Target: fibronectin type III-like domain-containing protein, from Cellulomonas.

Target sequence: MTTTHSPAAPGSEPGWTTWRYDDAYQVLAAEADAVRLEVDVTNTGPRRGTATVEVYLEAEPVDGLDRPERWLAGHTTVTAESGTRTAATVRLPRRTFEVWDASRRRWTTPPVRYRARIGRSVRELPLTVEVVPLGVPTARLGGAGTGRARR

Starting binder, a 91-residue minibinder: EEELKDFDPSGSAARYKLKDLIIPLALKGDKLYVQIKKDGKWTSDVYEDVDINPEAWSGSPGIPVELDDGSVAVVYVNKDNDLAYLILDLD

The two are predicted to dock like this:
Amino acid sequence: MTTTHSPAAPGSEPGWTTWRYDDAYQVLAAEADAVRLEVDVTNTGPRRGTATVEVYLEAEPVDGLDRPERWLAGHTTVTAESGTRTAATVRLPRRTFEVWDASRRRWTTPPVRYRARIGRSVRELPLTVEVVPLGVPTARLGGAGTGRARR
Amino acid sequence: EEELKDFDPSGSAARYKLKDLIIPLALKGDKLYVQIKKDGKWTSDVYEDVDINPEAWSGSPGIPVELDDGSVAVVYVNKDNDLAYLILDLD
Repeated sequence: MTTTHSPAAPGSEPGWTTWRYDDAYQVLAAEADAVRLEVDVTNTGPRRGTATVEVYLEAEPVDGLDRPERWLAGHTTVTAESGTRTAATVRLPRRTFEVWDASRRRWTTPPVRYRARIGRSVRELPLTVEVVPLGVPTARLGGAGTGRARR
Repeated sequence: EEELKDFDPSGSAARYKLKDLIIPLALKGDKLYVQIKKDGKWTSDVYEDVDINPEAWSGSPGIPVELDDGSVAVVYVNKDNDLAYLILDLD
């Protein structure tokens, strides 16, 4: 028996381990073409294993634009010892945010709210985090905008 | 130390990592709720009377950035569609 014959749903056979998807964050960097998510997972089971981390995107609907309600935007795997927490990095490339605008004959990223749903599979997505689809600036501010907000 | 258990991600909320800081943000009305995790420890603040445009930046209430002096600000788009900022209290 090889590990490639194991089902994608661990927890049903001897030798498996279990996972908890703990938290996720958008990593702010100077990278212009991708959203980067860091996902914390814990191996809660009795042995070392490998977890799948899948990221699905959801977006607010836009009148007149045809778009799936949810789509796979990225995935990775991580390995951890029993009882340990580790981090996975999942890259969401710019193209996963884009839709074809037939009237203008170009790809566009609709300027709406996006959420990442994160977990083992499309059927098990326990984490939700909002994401900004364009690269997030990391440029240092030498001077202020209006500076209006107060504590 | 306090984990972010009660932070409501259903509103205008975001969770950012900036260098070694984890910075969840949530906007509710005119209040910006900010938490910061550094070295396993959480702090929380509320910034009141903020003029943040919740429709800007794909619904993000703002983006943390490091300033030249090492402090951290949240840069946001205000309701006049101008850039503005507030300085986070990291103490």

Every structure and binding outcome below is computed by a prediction model; none is measured.

## Trial 1: strands 1 and 6

Is Arg15Glu + Tyr76Met tolerated without loss of affinity?

Result: No, predicted affinity falls far, and the starting binder stays the working design. Its Arg15 forms a salt bridge with target Asp23, bonds through its side chain to the backbone of Ala24, rests against Tyr25 and Val129, and pairs backbone to backbone with Gln26. Tyr76 has no lasting contact. The mutant has no reliable predicted pose, so its new contacts can't be read. Glutamate probably repels Asp23, since both are negative.

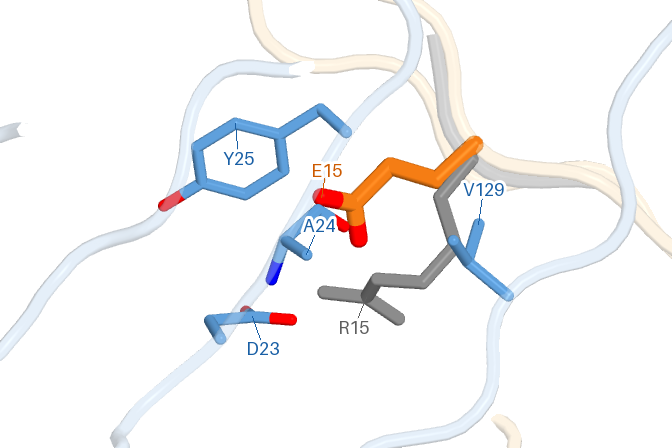
Arg15Glu laid onto the earlier pose, with the old side chain in gray, the new one in orange and target residues Asp23, Ala24, Tyr25 and Val129 in blue. Throughout, dashed lines are the polar contacts of just the one model drawn; only those that persist from model to model count as bonds in the text.

## Trial 2: strands 1 and 7

What's the binding outcome of Arg15Leu + Asp82Glu?

Result: A plain reduction, by prediction; the working design is kept. The binder settles in a different pose, where Leu15 pairs with the backbone of target Glu69 and Arg70 and lies against both, and against Val122. All of Arg15's contacts around Asp23 are gone. Position 82 touches nothing steadily before or after. Leucine has no charge to offer Asp23, which may be why the original pose is lost.

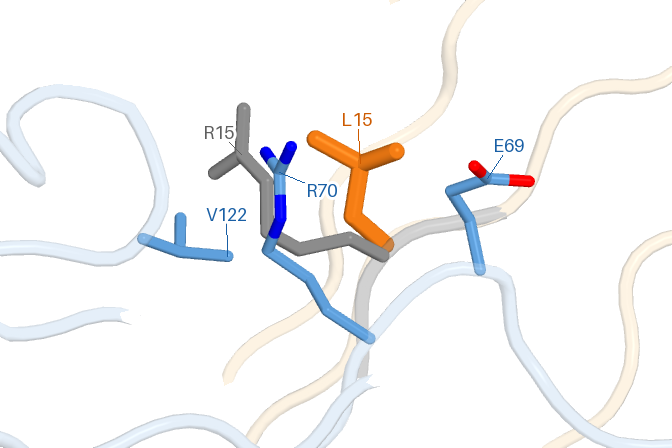
Arg15Leu in the new pose, with the old binder laid over it, near target Glu69, Arg70 and Val122.

## Trial 3: strands 4 and 5

Could Tyr47Phe + Ile63Glu give the binder a tighter hold on the target?

Result: No, a much looser hold is predicted, and the working design stands. In it, Tyr47 lies against target Arg151, while Ile63 sits against Leu28 and Val136. The mutant yields no dependable pose. The likelier culprit is Ile63Glu, which places a charge against greasy residues, whereas phenylalanine keeps the aromatic ring. The two swaps are not tested apart.

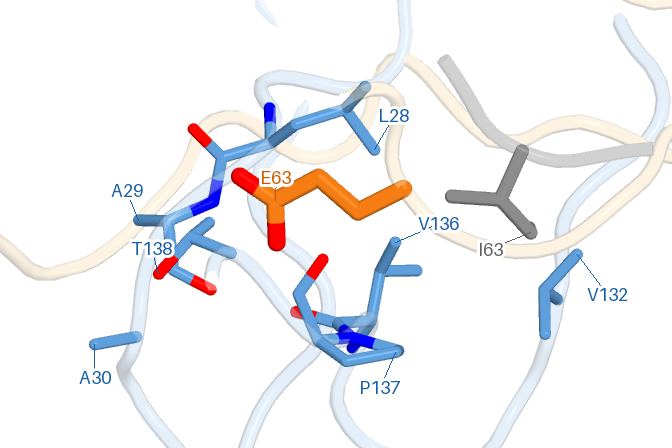
Ile63Glu laid onto the earlier pose, near target Leu28, Val132 and Val136.

## Trial 4: a loop, strands 5 and 6, and the tail

Is Ala13Gly + Val65Asp + Tyr76Leu + Asp89Gly likely to make the binder stickier toward the target?

Result: No, it is predicted to be plainly less sticky; the working design remains. Val65 gives up its packing against target Leu141, and Asp65 only grazes Thr138. Gly89 loses the salt bridge that Asp89 makes with Arg151. Position 13 still just brushes Glu130, and position 76 stays without lasting contact. Elsewhere, Arg15 drops its bond to the Ala24 backbone, Leu18 leaves Leu28 and Tyr85 leaves Gly147. A charged aspartate probably suits Leu141 poorly, but the blame is shared among four swaps.

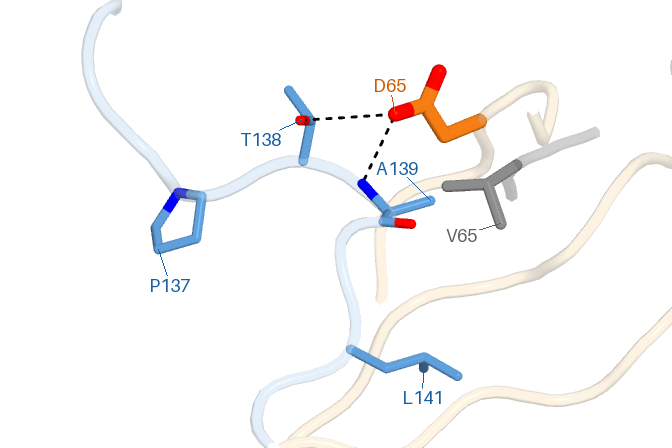
Val65Asp near target Thr138 and Leu141.

## Trial 5: strand 1 and the tail

Weaker or stronger: the binder with Arg15Ser + Tyr16Arg + Lys17Asn + Asp89Glu?

Result: Much weaker, by prediction, so the working design doesn't change. Besides Arg15, strand 1 supplies Tyr16, which rests on target Gln26 and Leu28, and Lys17, which pairs with the backbone of Gln26 and Leu28, lies along Val27 and forms a salt bridge with Glu38. No trustworthy pose survives. Serine and asparagine are uncharged, so neither can replace the lost salt bridges; that may explain much of the fall. Asp89Glu at least keeps its negative charge.

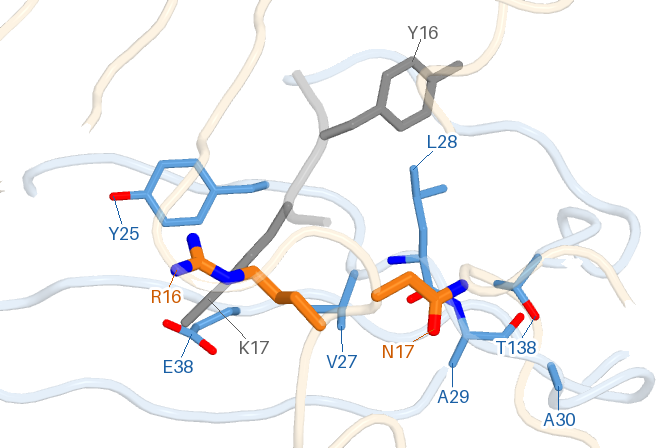
Tyr16Arg and Lys17Asn laid onto the earlier pose, near target Val27, Leu28 and Glu38.

## Trial 6: two loops

Is Ser12Tyr + Gly59Glu tolerated without loss of affinity?

Result: No, a large loss is predicted, and the working design holds its place. Ser12 only skims target Arg113, and Gly59 bonds to that same arginine through its own backbone. With both swaps, the model finds no convincing pose. Both new side chains are far bigger than the old, so crowding near Arg113 is a fair guess, though the contacts can't confirm it.

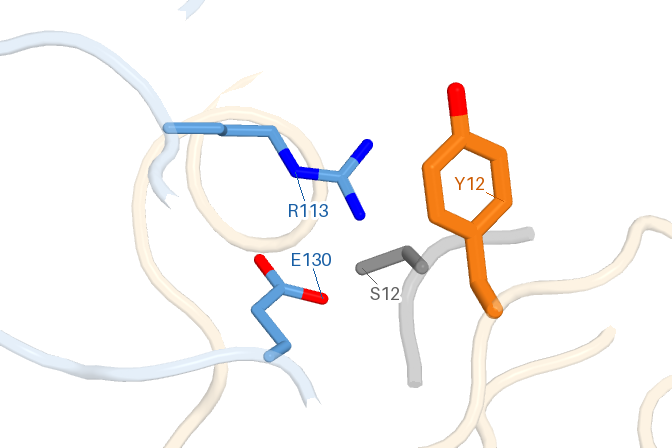
Ser12Tyr near target Arg113 and Glu130.

## Trial 7: strand 5 and the loop after it

What's the binding outcome of Glu66Arg + Asp68His?

Result: A large predicted reduction; the working design is retained. Both original residues are negative and lightly touch target Arg140. The mutant has no pose worth reading. Arginine at 66 sets like charge near like, a possible reason, yet such light contacts don't fully account for so steep a drop.

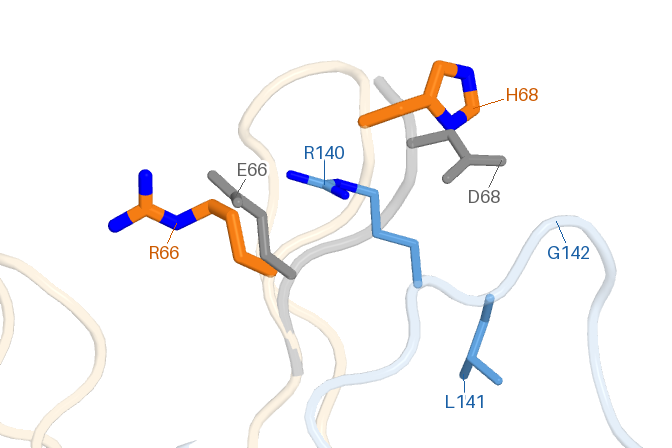
Glu66Arg and Asp68His laid onto the earlier pose, near target Arg140 and Leu141.

## Trial 8: strands 1, 6 and 7, and a loop

Could Leu18Val + Ser58Asp + Asn78Gln + Tyr85Gln give the binder a tighter hold on the target?

Result: No, the modelled hold is far looser, and the working design continues. Leu18 sits on target Leu28, Ser58 bonds through its side chain to the backbone of Val112, and Tyr85 lies against Gly147. Asn78 touches nothing steadily. The pose can't be trusted after the swaps. Glutamine lacks tyrosine's aromatic ring, which may matter at Gly147, but no single swap can be singled out.

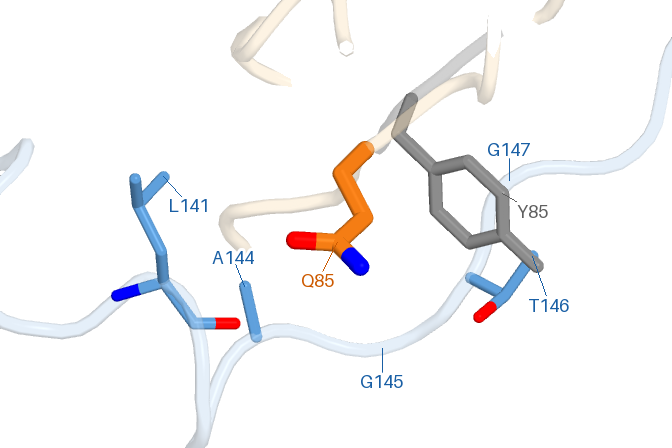
Tyr85Gln near target Leu141, Thr146 and Gly147.

## Trial 9: strands 4 and 5

Is Asp45Glu + Glu48Met + Pro64Asn + Glu66Pro likely to make the binder stickier toward the target?

Result: No, it is expected to be far less sticky, and the working design stays. Asp45 forms a salt bridge with target Arg151, Glu48 brushes Arg150, Pro64 rests on Leu28 and Glu66 skims Arg140. The mutant's pose is unreliable. Asparagine is a polar partner for greasy Leu28, one plausible weakness among the four swaps.

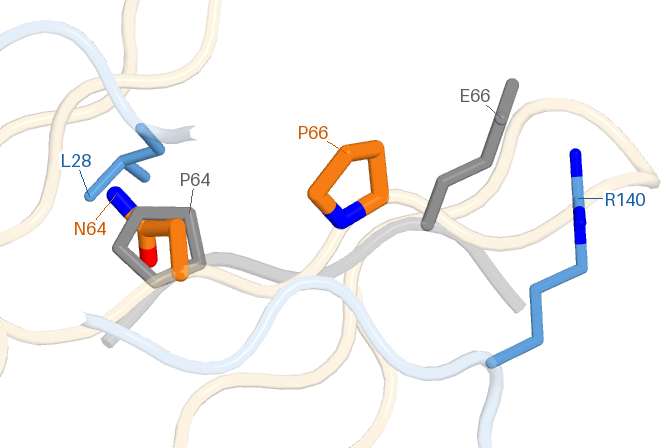
Pro64Asn and Glu66Pro laid onto the earlier pose, near target Leu28 and Arg140.

## Trial 10: strands 2 and 5, and two loops

Weaker or stronger: the binder with Ser12Leu + Ile22Val + Pro64Asp + Asp68His?

Result: Much weaker, the model predicts; the working design is unchanged. Pro64 again loses its place on target Leu28, this time to a charged aspartate, which probably suits that greasy surface badly. Ile22, which lies against Tyr25, becomes the slightly smaller valine. Ser12 and Asp68 make only glancing contacts, with Arg113 and Arg140. Without a credible pose, the shares can't be divided.

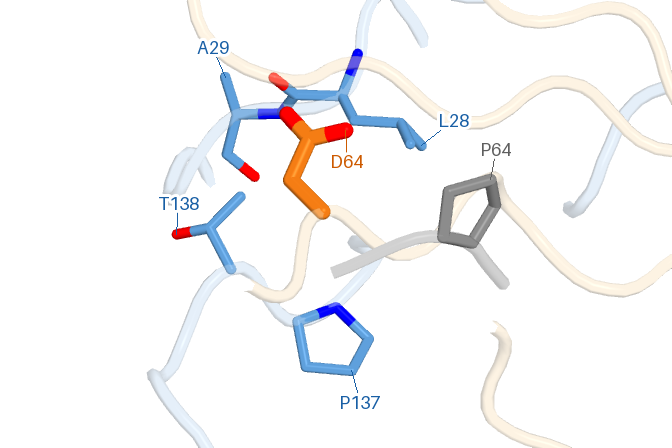
Pro64Asp laid onto the earlier pose, near target Leu28 and Thr138.

## Trial 11: two loops

Is Gly11Ala + Trp57Asp tolerated without loss of affinity?

Result: Yes, and predicted affinity plainly improves; this mutant becomes the working design. The pose shifts. Asp57 now pairs backbone to backbone with target Arg113, where Trp57 only grazed Val132, while position 11 loses its own backbone bond to Arg113. Ala13 settles against Thr128 and Val129 and pairs with the backbone of Glu130. In exchange, Arg15 loses Val129 and the Ala24 backbone, and Tyr47 leaves Arg151. Aspartate's negative charge near Arg113 may help, but the two swaps came together.

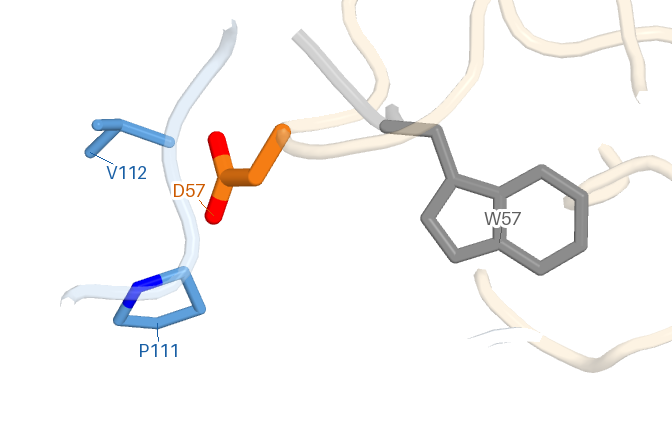
Trp57Asp in the new pose, with the old binder laid over it, near target Pro111 and Val112.

## Trial 12: a loop and strand 1

What's the binding outcome of Ala13Trp + Tyr16Lys?

Result: A large reduction, by prediction, so the working design is kept. Ala13 is now in contact with target Thr128, Val129 and Glu130, and Tyr16 still covers Gln26 and Leu28. The mutant gives no firm pose. Tryptophan is perhaps too bulky for the place alanine fills, though Tyr16Lys may be equally to blame.

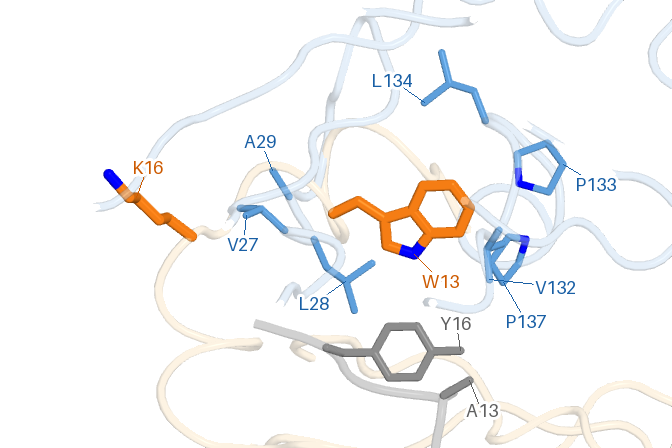
Ala13Trp and Tyr16Lys laid onto the earlier pose, near target Val27, Leu28 and Val132.

## Trial 13: helix 1 and three loop positions

Could Glu2Pro + Ala11Gln + Ala13Ile + Ser58Phe give the binder a tighter hold on the target?

Result: Yes, a plainly tighter hold is predicted, and this mutant becomes the working design. Ile13 keeps alanine's contacts with target Thr128 and Val129 and its backbone pairing with Glu130, and now packs against Glu130 too. Phe58 rests firmly on Val136, where Ser58 made only passing contacts. Positions 2 and 11 touch nothing steadily before or after. Larger greasy side chains at 13 and 58 probably cover more of the target, but their shares aren't separated.

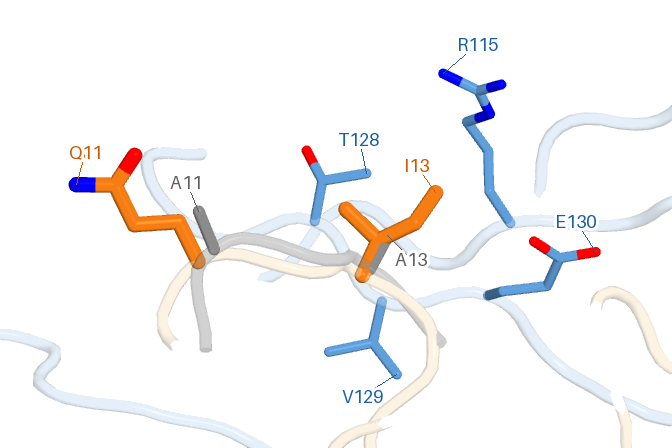
Ala11Gln and Ala13Ile near target Thr128, Val129 and Glu130.

## Trial 14: strand 1 and a loop

Is Lys17Met + Val50Asp likely to make the binder stickier toward the target?

Result: No, it is plainly less sticky by prediction; the working design stays. Met17 keeps the backbone pairing with target Gln26 and Leu28 and the contact with Val27, and adds Tyr25. It loses Glu38, probably the main cost, because methionine has no charge to answer it. Asp50 just reaches Arg150. Leu18 gains Leu28, while Ile13 leaves Val129 and Phe58 leaves Val136.

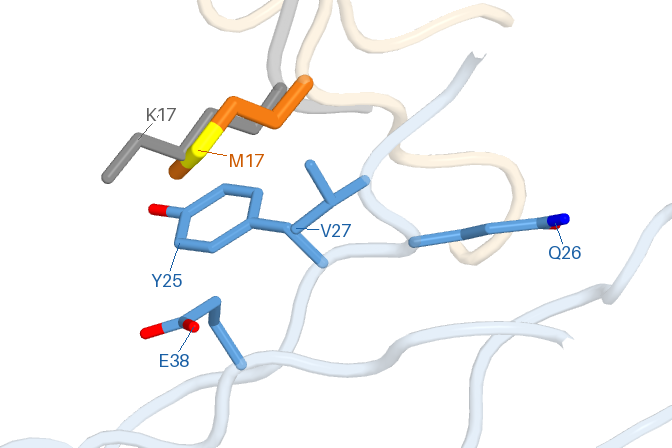
Lys17Met near target Tyr25, Val27 and Glu38.

## Trial 15: strands 1 and 7, and a loop

Weaker or stronger: the binder with Arg15Met + Tyr16Gln + Ser60Tyr + Leu86Asp?

Result: Much weaker, by prediction, and the working design carries on. Its Arg15 still holds target Asp23, Tyr25 and Gln26, and Tyr16 covers Gln26, Leu28 and Val132. Ser60 and Leu86 make only light contacts, with Arg113 and Glu130 and with Arg148. The mutant's pose is not dependable. Methionine cannot keep the salt bridge to Asp23, a likely part of the loss.

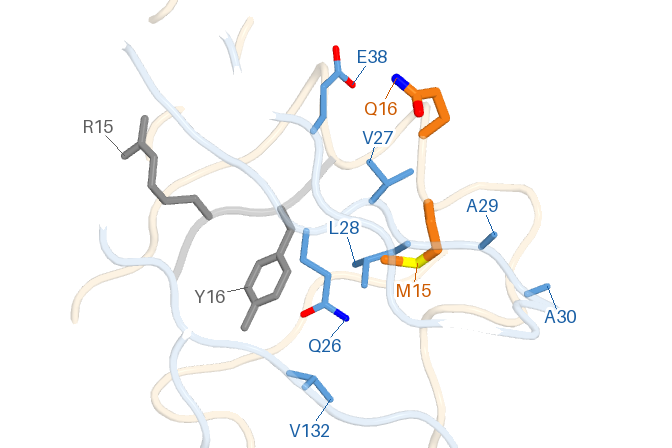
Arg15Met and Tyr16Gln laid onto the earlier pose, near target Gln26, Leu28 and Val132.

## Trial 16: strands 1 and 7, and a loop

Is Lys17Pro + Glu55Asp + Tyr85Ile + Leu86Trp tolerated without loss of affinity?

Result: No, predicted affinity drops far, and the working design is untouched. Lys17 again loses its bridge to target Glu38, since proline is uncharged, which may explain part of the fall. Tyr85, which lies against Leu141 and Gly147, gives up its ring. Glu55 and Leu86 only skim Arg113 and Arg148. No solid pose remains to show more.

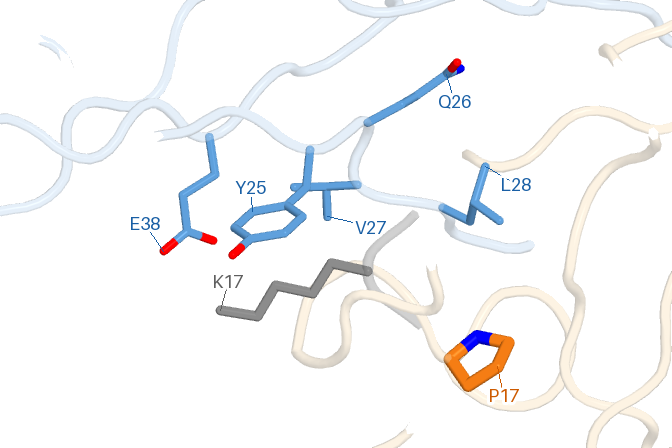
Lys17Pro laid onto the earlier pose, near target Gln26, Leu28 and Glu38.

## Trial 17: strands 1 and 2, and a loop

What's the binding outcome of Leu18Tyr + Ile22Thr + Ala56Gln + Phe58Leu?

Result: A large predicted reduction; the working design stays as it was. Tyr18 gains a firmer contact with target Leu28, and Thr22 still meets Tyr25. The losses are in the loop: position 56 gives up its backbone bond to Arg113, and Leu58 no longer reaches Val136. Leucine is smaller than phenylalanine and has no ring, which may explain that gap, but these contacts alone don't account for so large a fall.

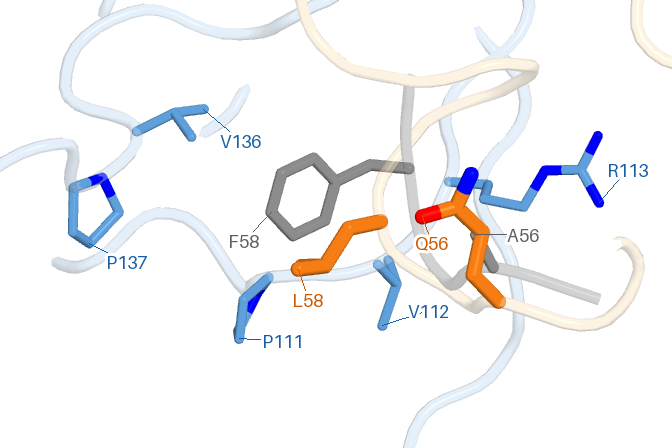
Ala56Gln and Phe58Leu near target Val112, Arg113 and Val136.

## The best design

The mutant from trial 13 is the overall best, predicted to bind far better than the starting binder.

Final binder: EPELKDFDPSQSIARYKLKDLIIPLALKGDKLYVQIKKDGKWTSDVYEDVDINPEADFGSPGIPVELDDGSVAVVYVNKDNDLAYLILDLD

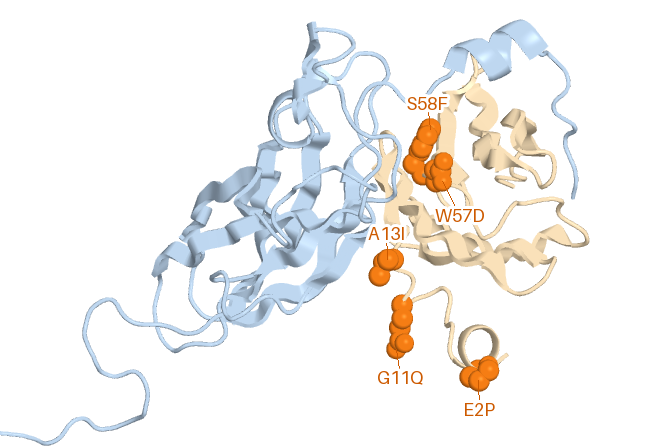
The whole final complex, with the target in pale blue, the binder in pale orange and the side chains that differ from the start as orange spheres.

## What this target wants from a binder

The predictions favor a strand 1 that keeps positive charge at 15 and 17, facing target Asp23 and Glu38, with aromatic Tyr16 between them over Leu28. Every swap tried at these three positions came with a predicted loss, though always alongside other swaps.

They also favor greasy side chains where the target is greasy: isoleucine at 63 and proline at 64 near Leu28, and valine at 65 near Leu141. Polar or charged replacements there all sat in losing mutants. At 13, a mid-sized isoleucine looks better than alanine, while tryptophan appears too large. At 58, phenylalanine is favored over serine, and leucine loses the contact with Val136. Tyr85 is best left aromatic.

Around Arg113, the favored loop has Ala56 and Asp57, both bonding through their backbones. Near Arg140, keeping Glu66 and Asp68 is the cautious choice, though the evidence there is thin. Above all, avoid uncharged or negative residues at 15 and 17, and charge set against Leu28 or Leu141.